Designing a minibinder against an SseB N-terminal domain

The binder covered a patch of strands, flanked by loops and helices, on an SseB protein N-terminal domain-containing protein from Actinomycetes. This surface was hydrophobic in the middle, with charged and polar groups around it. The 63-residue binder met it with an N-terminal loop, two helices and their connecting loop. All structures and binding changes described here came from computer modelling, not measurement.

Target sequence: MTAAPDVQPAMDAYQAAQGDETYDNVLRLLVKADLLVVIDPDGDGNAPTHIRNGRGERVALAFTDSTRLVAFYEGRAVDVQQRPAADVLALVAKEYDVLIIDAQHPSSFATTPEWIRGVLDEAQ

Starting binder: KKNPANLDFSGAPEELLEEFQKALDDLIDNARDSAKKGTPKGIQKALKKVQKPMKKVLKAIFQ

Modelled complex:
Amino acid sequence: MTAAPDVQPAMDAYQAAQGDETYDNVLRLLVKADLLVVIDPDGDGNAPTHIRNGRGERVALAFTDSTRLVAFYEGRAVDVQQRPAADVLALVAKEYDVLIIDAQHPSSFATTPEWIRGVLDEAQ
Amino acid sequence: KKNPANLDFSGAPEELLEEFQKALDDLIDNARDSAKKGTPKGIQKALKKVQKPMKKVLKAIFQ
Repeated sequence: MTAAPDVQPAMDAYQAAQGDETYDNVLRLLVKADLLVVIDPDGDGNAPTHIRNGRGERVALAFTDSTRLVAFYEGRAVDVQQRPAADVLALVAKEYDVLIIDAQHPSSFATTPEWIRGVLDEAQ
Repeated sequence: KKNPANLDFSGAPEELLEEFQKALDDLIDNARDSAKKGTPKGIQKALKKVQKPMKKVLKAIFQ
């Protein structure tokens, strides 16, 4: 299952030629796509899983397809949801400090509340 | 449990966890610096440095 088929080539292009334009292009395509998130098994079932650093800051995780998600979790059973990427980004901008897309994949991509707010404002 | 999310790192050796946590600190610090400077430079470099520490911790907890 590929939630973000147009974002993957953009992430590859950014890796090949890192710059402001290739970075911004990933974000512009991302806001139009879906993402896969793993749901925290806490009581409400709606919060995406996250990692905390040593200071208690929150790193959100999301994936562009199920192959990359399954590889990250090494086939462990997890609760997966496909969501509009715009909704994931809005949540990250509000409640997280960094988003990592396709963690452990060579084309992994990270973004921040500041960059996210910029792209969401532009897409209005 | 040390991590309230789905990923329980309590099974990882303390040395690996410290390395991972420092790499995450650096990623978040670089991300904030990039926003202050108005350029994404530094974010990808810091993300690359997270890969090995994260892999080691994940292997430790996923055994």

Each design was made from, and compared with, the parent sequence, meaning the best binder so far. Edits always refer to binder residues.

1. Mutant N6E, P40V preserved predicted target binding. In the N-terminal loop, E6 exchanged a backbone hydrogen bond to target T49 for a salt bridge with target R52, and neighbouring binder residues paired their backbones with target H50. Between the helices, V40 kept the proline's contacts and added target G19. These gains brought no clear advantage, so the parent sequence stayed.

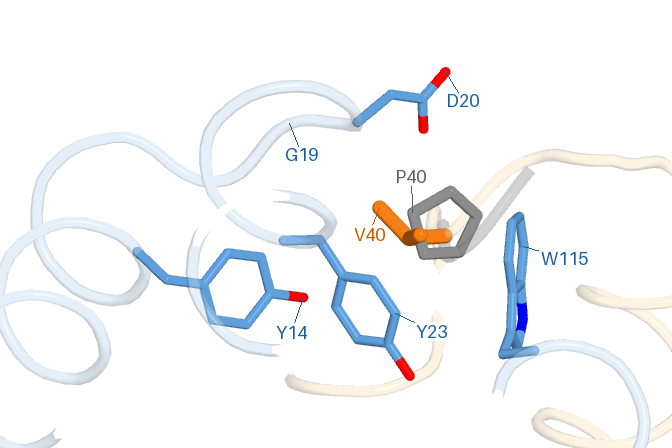
P40V beside target G19, D20, Y23 and W115, with the old side chain gray, the new one orange and target residues blue. In every panel, a dashed line is a polar contact in that particular model; some don't hold up in repeat predictions, and the text doesn't count them.

2. The I43L, K48G variant was predicted to engage the target about as strongly as the parent sequence did. In helix 2, leucine rested against target A110 just as isoleucine had. K48 had only grazed target Q15 and Q18, so glycine probably gave up little. Neither edit was kept.

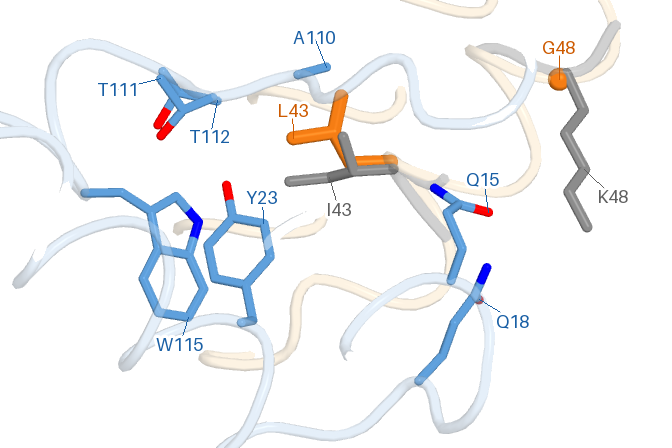
I43L and K48G with target Q15, Q18, A110 and W115.

3. For A35N, M54S, the computed outcome was negative for binding, and the pair was dropped. N35 in helix 1 added a hydrogen bond to target T112. S54 in helix 2 hydrogen-bonded to target Q104 but lost methionine's packing against target F72 and Q104. The polar bonds may have been poor compensation for hydrophobic contact, although neither edit was tested alone.

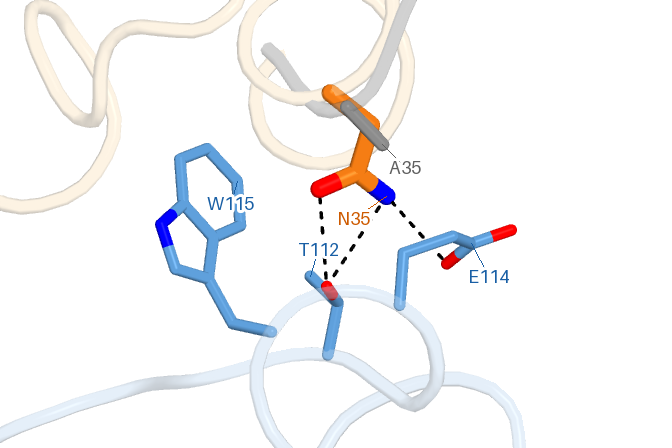
A35N near target T112, E114 and W115.

4. Mutant R32Y, L58A sharply diminished predicted binding and was discarded. In helix 1, R32 had formed salt bridges with target E57 and D97, which an uncharged tyrosine could not replace. In helix 2, L58 had leaned on target F72 and Q104, beyond the reach of alanine. Either loss could have driven the decline.

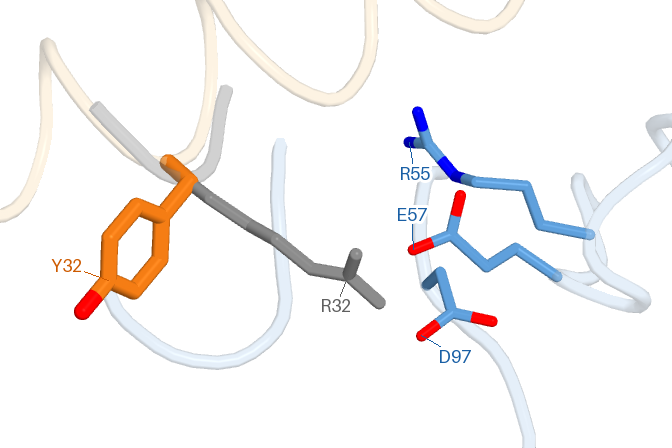
R32Y with target R55, E57 and D97.

5. The S34N, K59L variant engaged the target less strongly than the parent sequence in the model, and was set aside. N34 in helix 1 lost serine's hydrogen bond to target W115, while position 59 in helix 2 only brushed target E74 with either side chain. These small contact changes did not clearly explain the result.

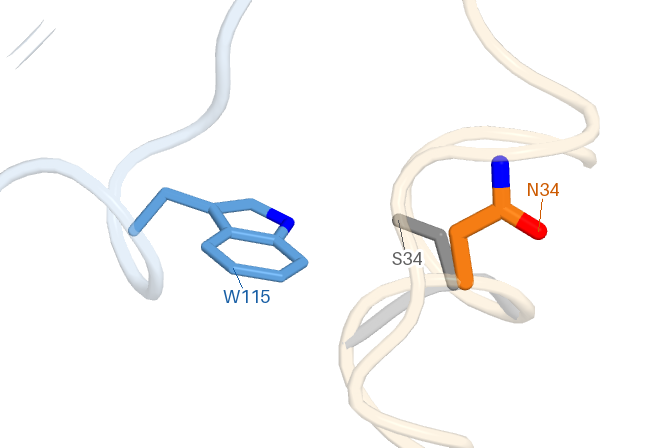
S34N next to target W115.

6. Computed against the parent sequence, Q21E, R32K was flat for binding and was not adopted. In helix 1, E21 lost glutamine's hydrogen bonds to the backbone of target R52 and G54, suggesting that they were dispensable. K32 retained the salt bridge to target E57, lost the one to D97, and avoided arginine's close approach to the positive target R55.

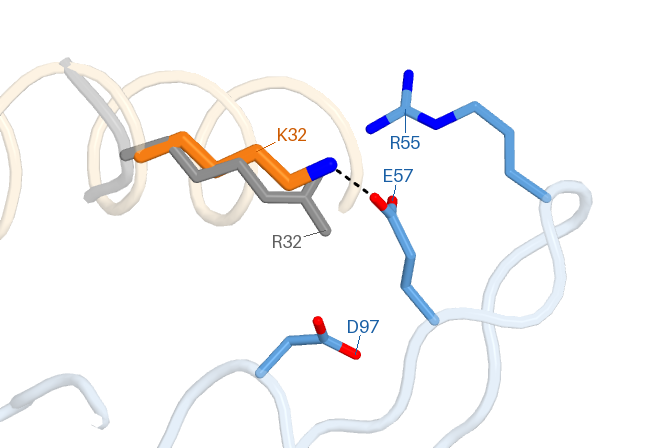
R32K among target R55, E57 and D97.

7. With I28V, Q44L, predicted binding was preserved, leaving the parent sequence in place. The shorter V28 in helix 1 still touched target V98 but no longer reached N53 or E57. L44 in helix 2 gave up hydrogen bonds to target Q15 and S108 while staying against Y14, Q15 and Q18. Covering that helix may have mattered more than hydrogen bonding there.

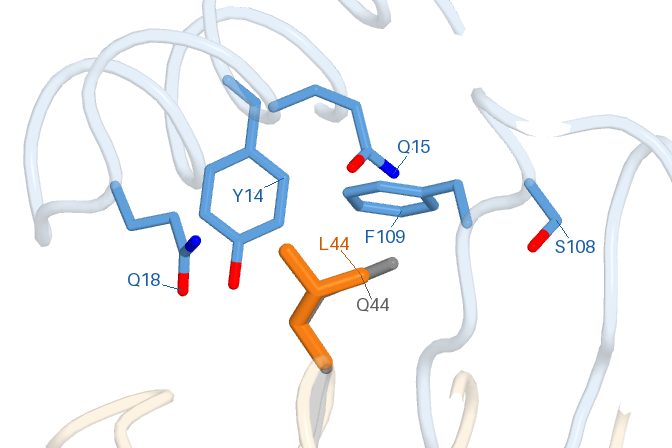
Q44L with target Y14, Q15, Q18 and S108.

8. The L27F, F62L variant was expected to bind about as strongly as the parent sequence, and did not replace it. In helix 1, L27 had touched only target I100, whereas the larger phenylalanine also covered V98 and A110. At the end of helix 2, L62 kept target E74 and R76 but lost Y73. A gain and a loss may have cancelled.

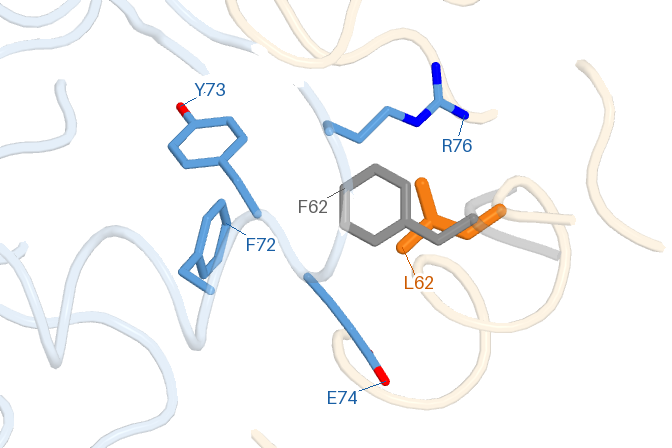
F62L near target Y73, E74 and R76.

9. The computed effect of Q21G, A31N, K55Y was negative for binding, so none was retained. G21 lost its hold on the target, N31 pressed against target V98 and T112 where alanine had only skimmed them, and position 55 in helix 2 stayed marginal. Since design 6 had tolerated losing the Q21 bonds, likelier costs were a helix-weakening glycine or a polar amide beside the hydrophobic V98.

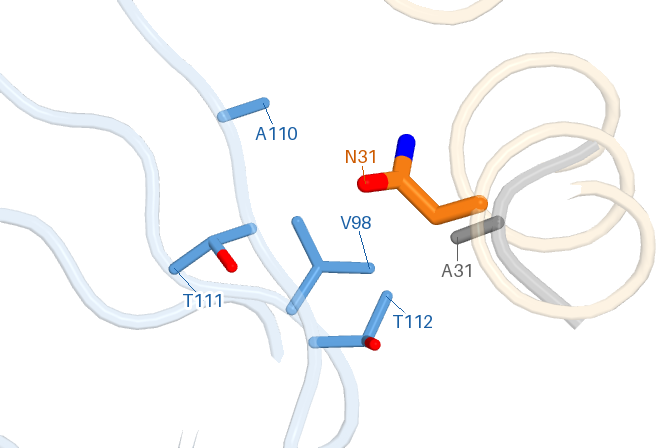
A31N with target V98, A110, T111 and T112.

10. Mutant P4R, A5M, I43A showed diminished predicted binding and was rejected. In the N-terminal loop, position 4 made no lasting contact either way, and M5 grazed only target T49, where alanine had also brushed D40 and H50. A43 no longer reached target A110, and the connecting loop let go of target D20. The cost could have arisen in either region.

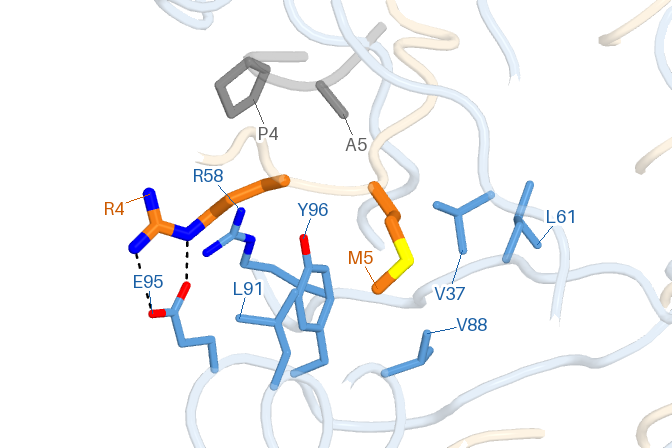
A5M and P4R, with the old binder laid onto the new pose and target V37, R58, L61 and Y96 among the residues drawn.

11. The L7D, L24A, F62W variant bound less strongly than the parent sequence in the prediction, and was dropped. Loop residue L7 had nestled against target I51 and F72, and the charged aspartate abandoned both. A24 in helix 1 still touched target N53, while W62 kept phenylalanine's partners and added a backbone hydrogen bond to target R76. Losing hydrophobic contact at position 7 seemed the simplest explanation, though it was not isolated.

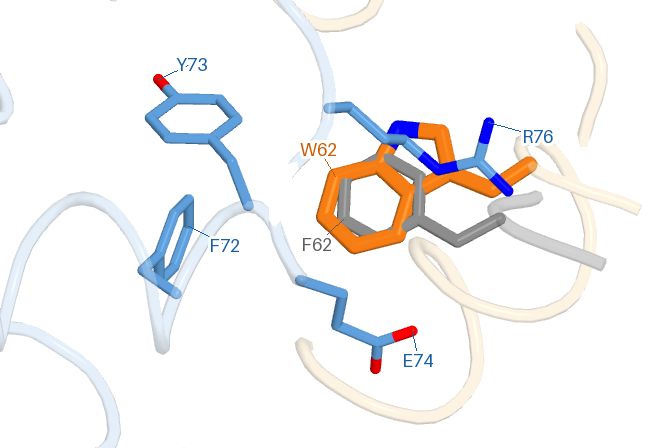
F62W alongside target F72, Y73, E74 and R76.

12. For L27G, M54V, the computed outcome was strongly negative for binding, and the parent sequence stayed. G27 left no side chain to meet target I100. V54 kept target F72 and traded Q104 for I51. Glycine plausibly opened a cavity in the hydrophobic centre, and both new residues form helices less readily than those they replaced.

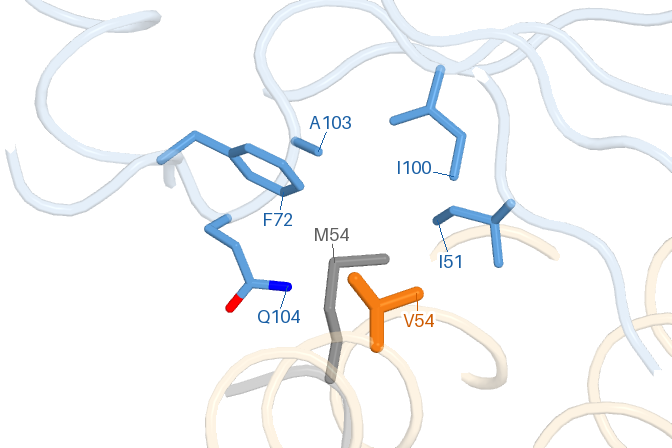
M54V with target I51, F72 and Q104.

13. Mutant Q21F, I43T preserved predicted binding and was not carried forward. F21 swapped hydrogen bonds to the target backbone for contact with target I51, while remaining against N53. T43 kept only a light touch on target A110. Both positions appeared to accept a considerable change in chemistry.

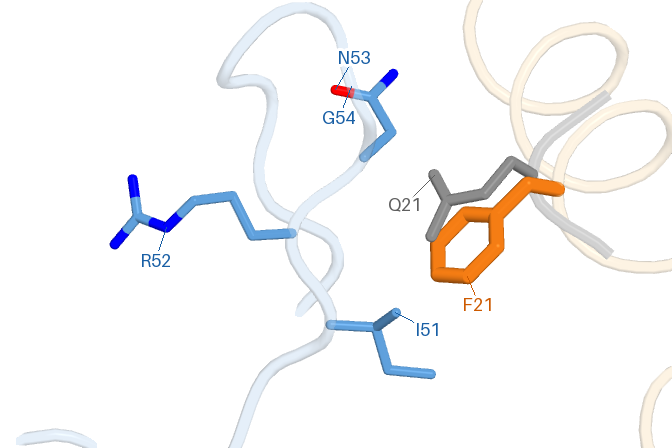
Q21F beside target I51, R52, N53 and G54.

14. The N6E, L27F, P40V variant was predicted to engage the target more strongly than the parent sequence did, and took its place. E6 again formed a salt bridge with target R52, V40 touched target G19, Y23 and W115, and F27 spanned target V98, I100 and A110. Only L27F separated this from design 1, so fuller hydrophobic coverage probably tipped the balance in this background. Binder S34 lost its hydrogen bond to target W115, which apparently was not essential.

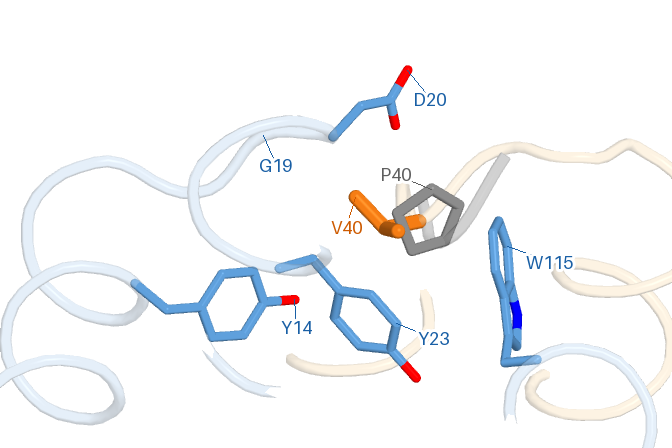
P40V with target Y14, G19, Y23 and W115.

15. Computed against the new parent sequence, N3Y, L47Y, F62I was strongly negative for binding and was discarded. Loop residue Y3 lay against target R52 but lost the hydrogen bond to H50, and I62 lost target Y73. In helix 2, Y47 left target F109 and hydrogen-bonded to Q104 and S108, while binder Q51 lost hydrogen bonds to those same residues. The bulky tyrosine may have displaced a well-fitted polar network.

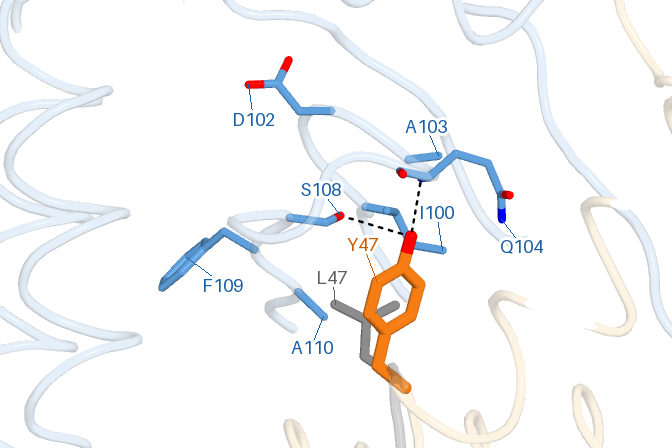
L47Y among target I100, Q104, S108 and F109.

16. In mutant A5T, F27V, predicted binding was diminished, and neither edit survived. T5 kept the backbone pairing with target H50 but lost the bond to D40. V27 only grazed target I100, surrendering V98 and A110. This fitted a preference for bulk at position 27, though the loop edit may have contributed.

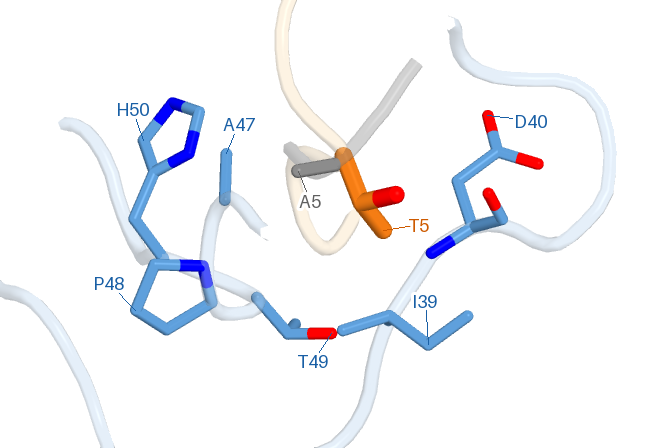
A5T near target D40, T49 and H50.

17. The N3E, A5G variant engaged the target more strongly in the model and became the parent sequence. E3 kept the hydrogen bond to target H50, settled against H50 and R52, and added a salt bridge to target R58. G5 retained alanine's backbone bonds to target D40 and H50. An acid suited this basic patch, and glycine may have eased the loop's fit, but their contributions were not separated.

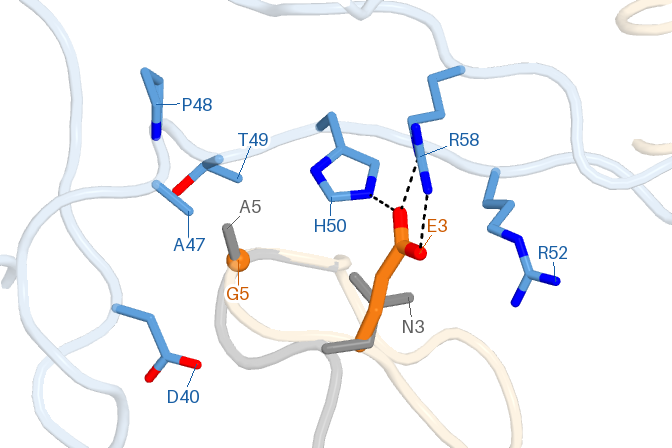
N3E and A5G with target D40, H50, R52 and R58.

18. For I28Y, Q51V, the computed outcome was strongly negative for binding, and both were rejected. Y28 reached target D97 but left N53 and V59. In helix 2, V51 could not make glutamine's side-chain hydrogen bonds to target Q104 and S108. Design 15 had also lost these bonds, hinting at their importance, although a poorly fitting ring at position 28 remained possible.

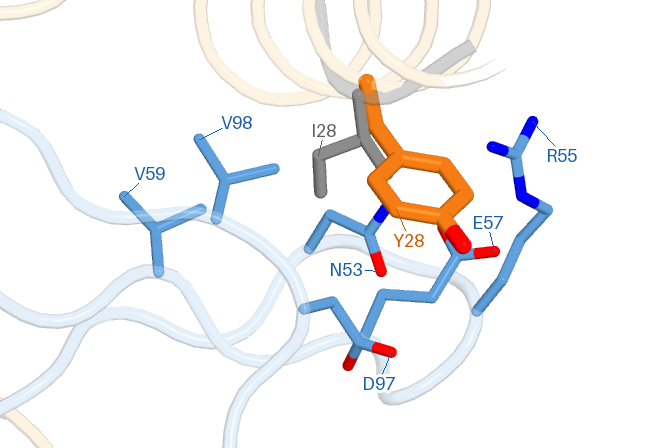
I28Y with target N53, E57, V59, D97 and V98.

19. Mutant A31M, R32K enhanced predicted binding, and both edits were kept. A31 had touched only target V98, whereas the long, flexible methionine also reached A110, T111 and T112. K32 held the salt bridges to target E57 and D97 without crowding R55. R32K had been part of the neutral design 6, making methionine an attractive explanation, but A31M was never tested alone.

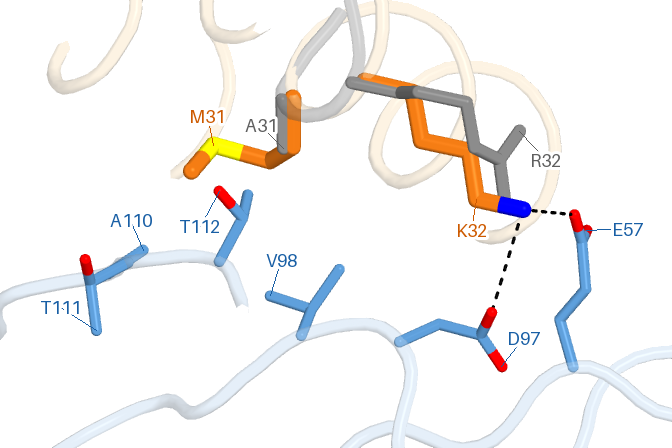
A31M and R32K with target E57, D97, V98, A110 and T112.

Design 19 was the best overall, with far better predicted binding than the starting binder and a confidently modelled interface. It carried N3E, A5G, N6E, L27F, A31M, R32K and P40V.

Final binder: KKEPGELDFSGAPEELLEEFQKALDDFIDNMKDSAKKGTVKGIQKALKKVQKPMKKVLKAIFQ

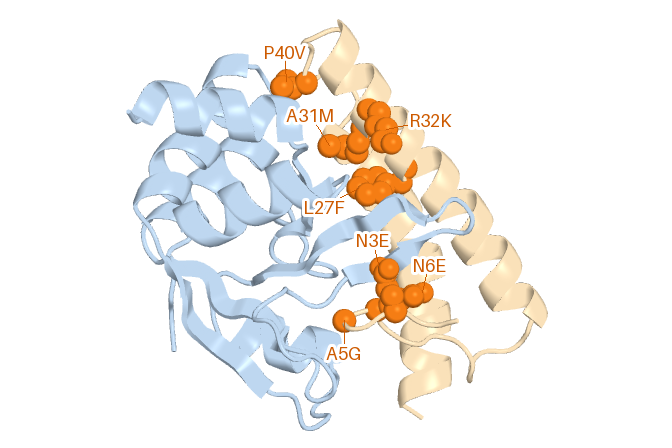
The whole final complex, with the target pale blue, the binder pale orange and side chains that differ from the start as orange spheres.

The predictions favored a well-filled hydrophobic centre, with binder F27, I28, M31 and L47 covering the target surface around V98, I100 and A110, and binder L7, M54 and L58 lying around target I51 and F72. At the edges, they favored acids at binder positions 3 and 6 facing target R52 and R58, a small residue at 5 beside target H50, a positive charge at 32 facing target E57 and D97, and glutamine at 51 to hydrogen-bond with target Q104 and S108. Binder positions 21, 43 and 44 were more forgiving.

Because edits came in groups, the warnings were tentative. The predictions argued against small side chains at binder positions 27, 54 and 58, an acid at 7, tyrosine at 28, 32 or 47, and trading hydrophobic packing for extra hydrogen bonds.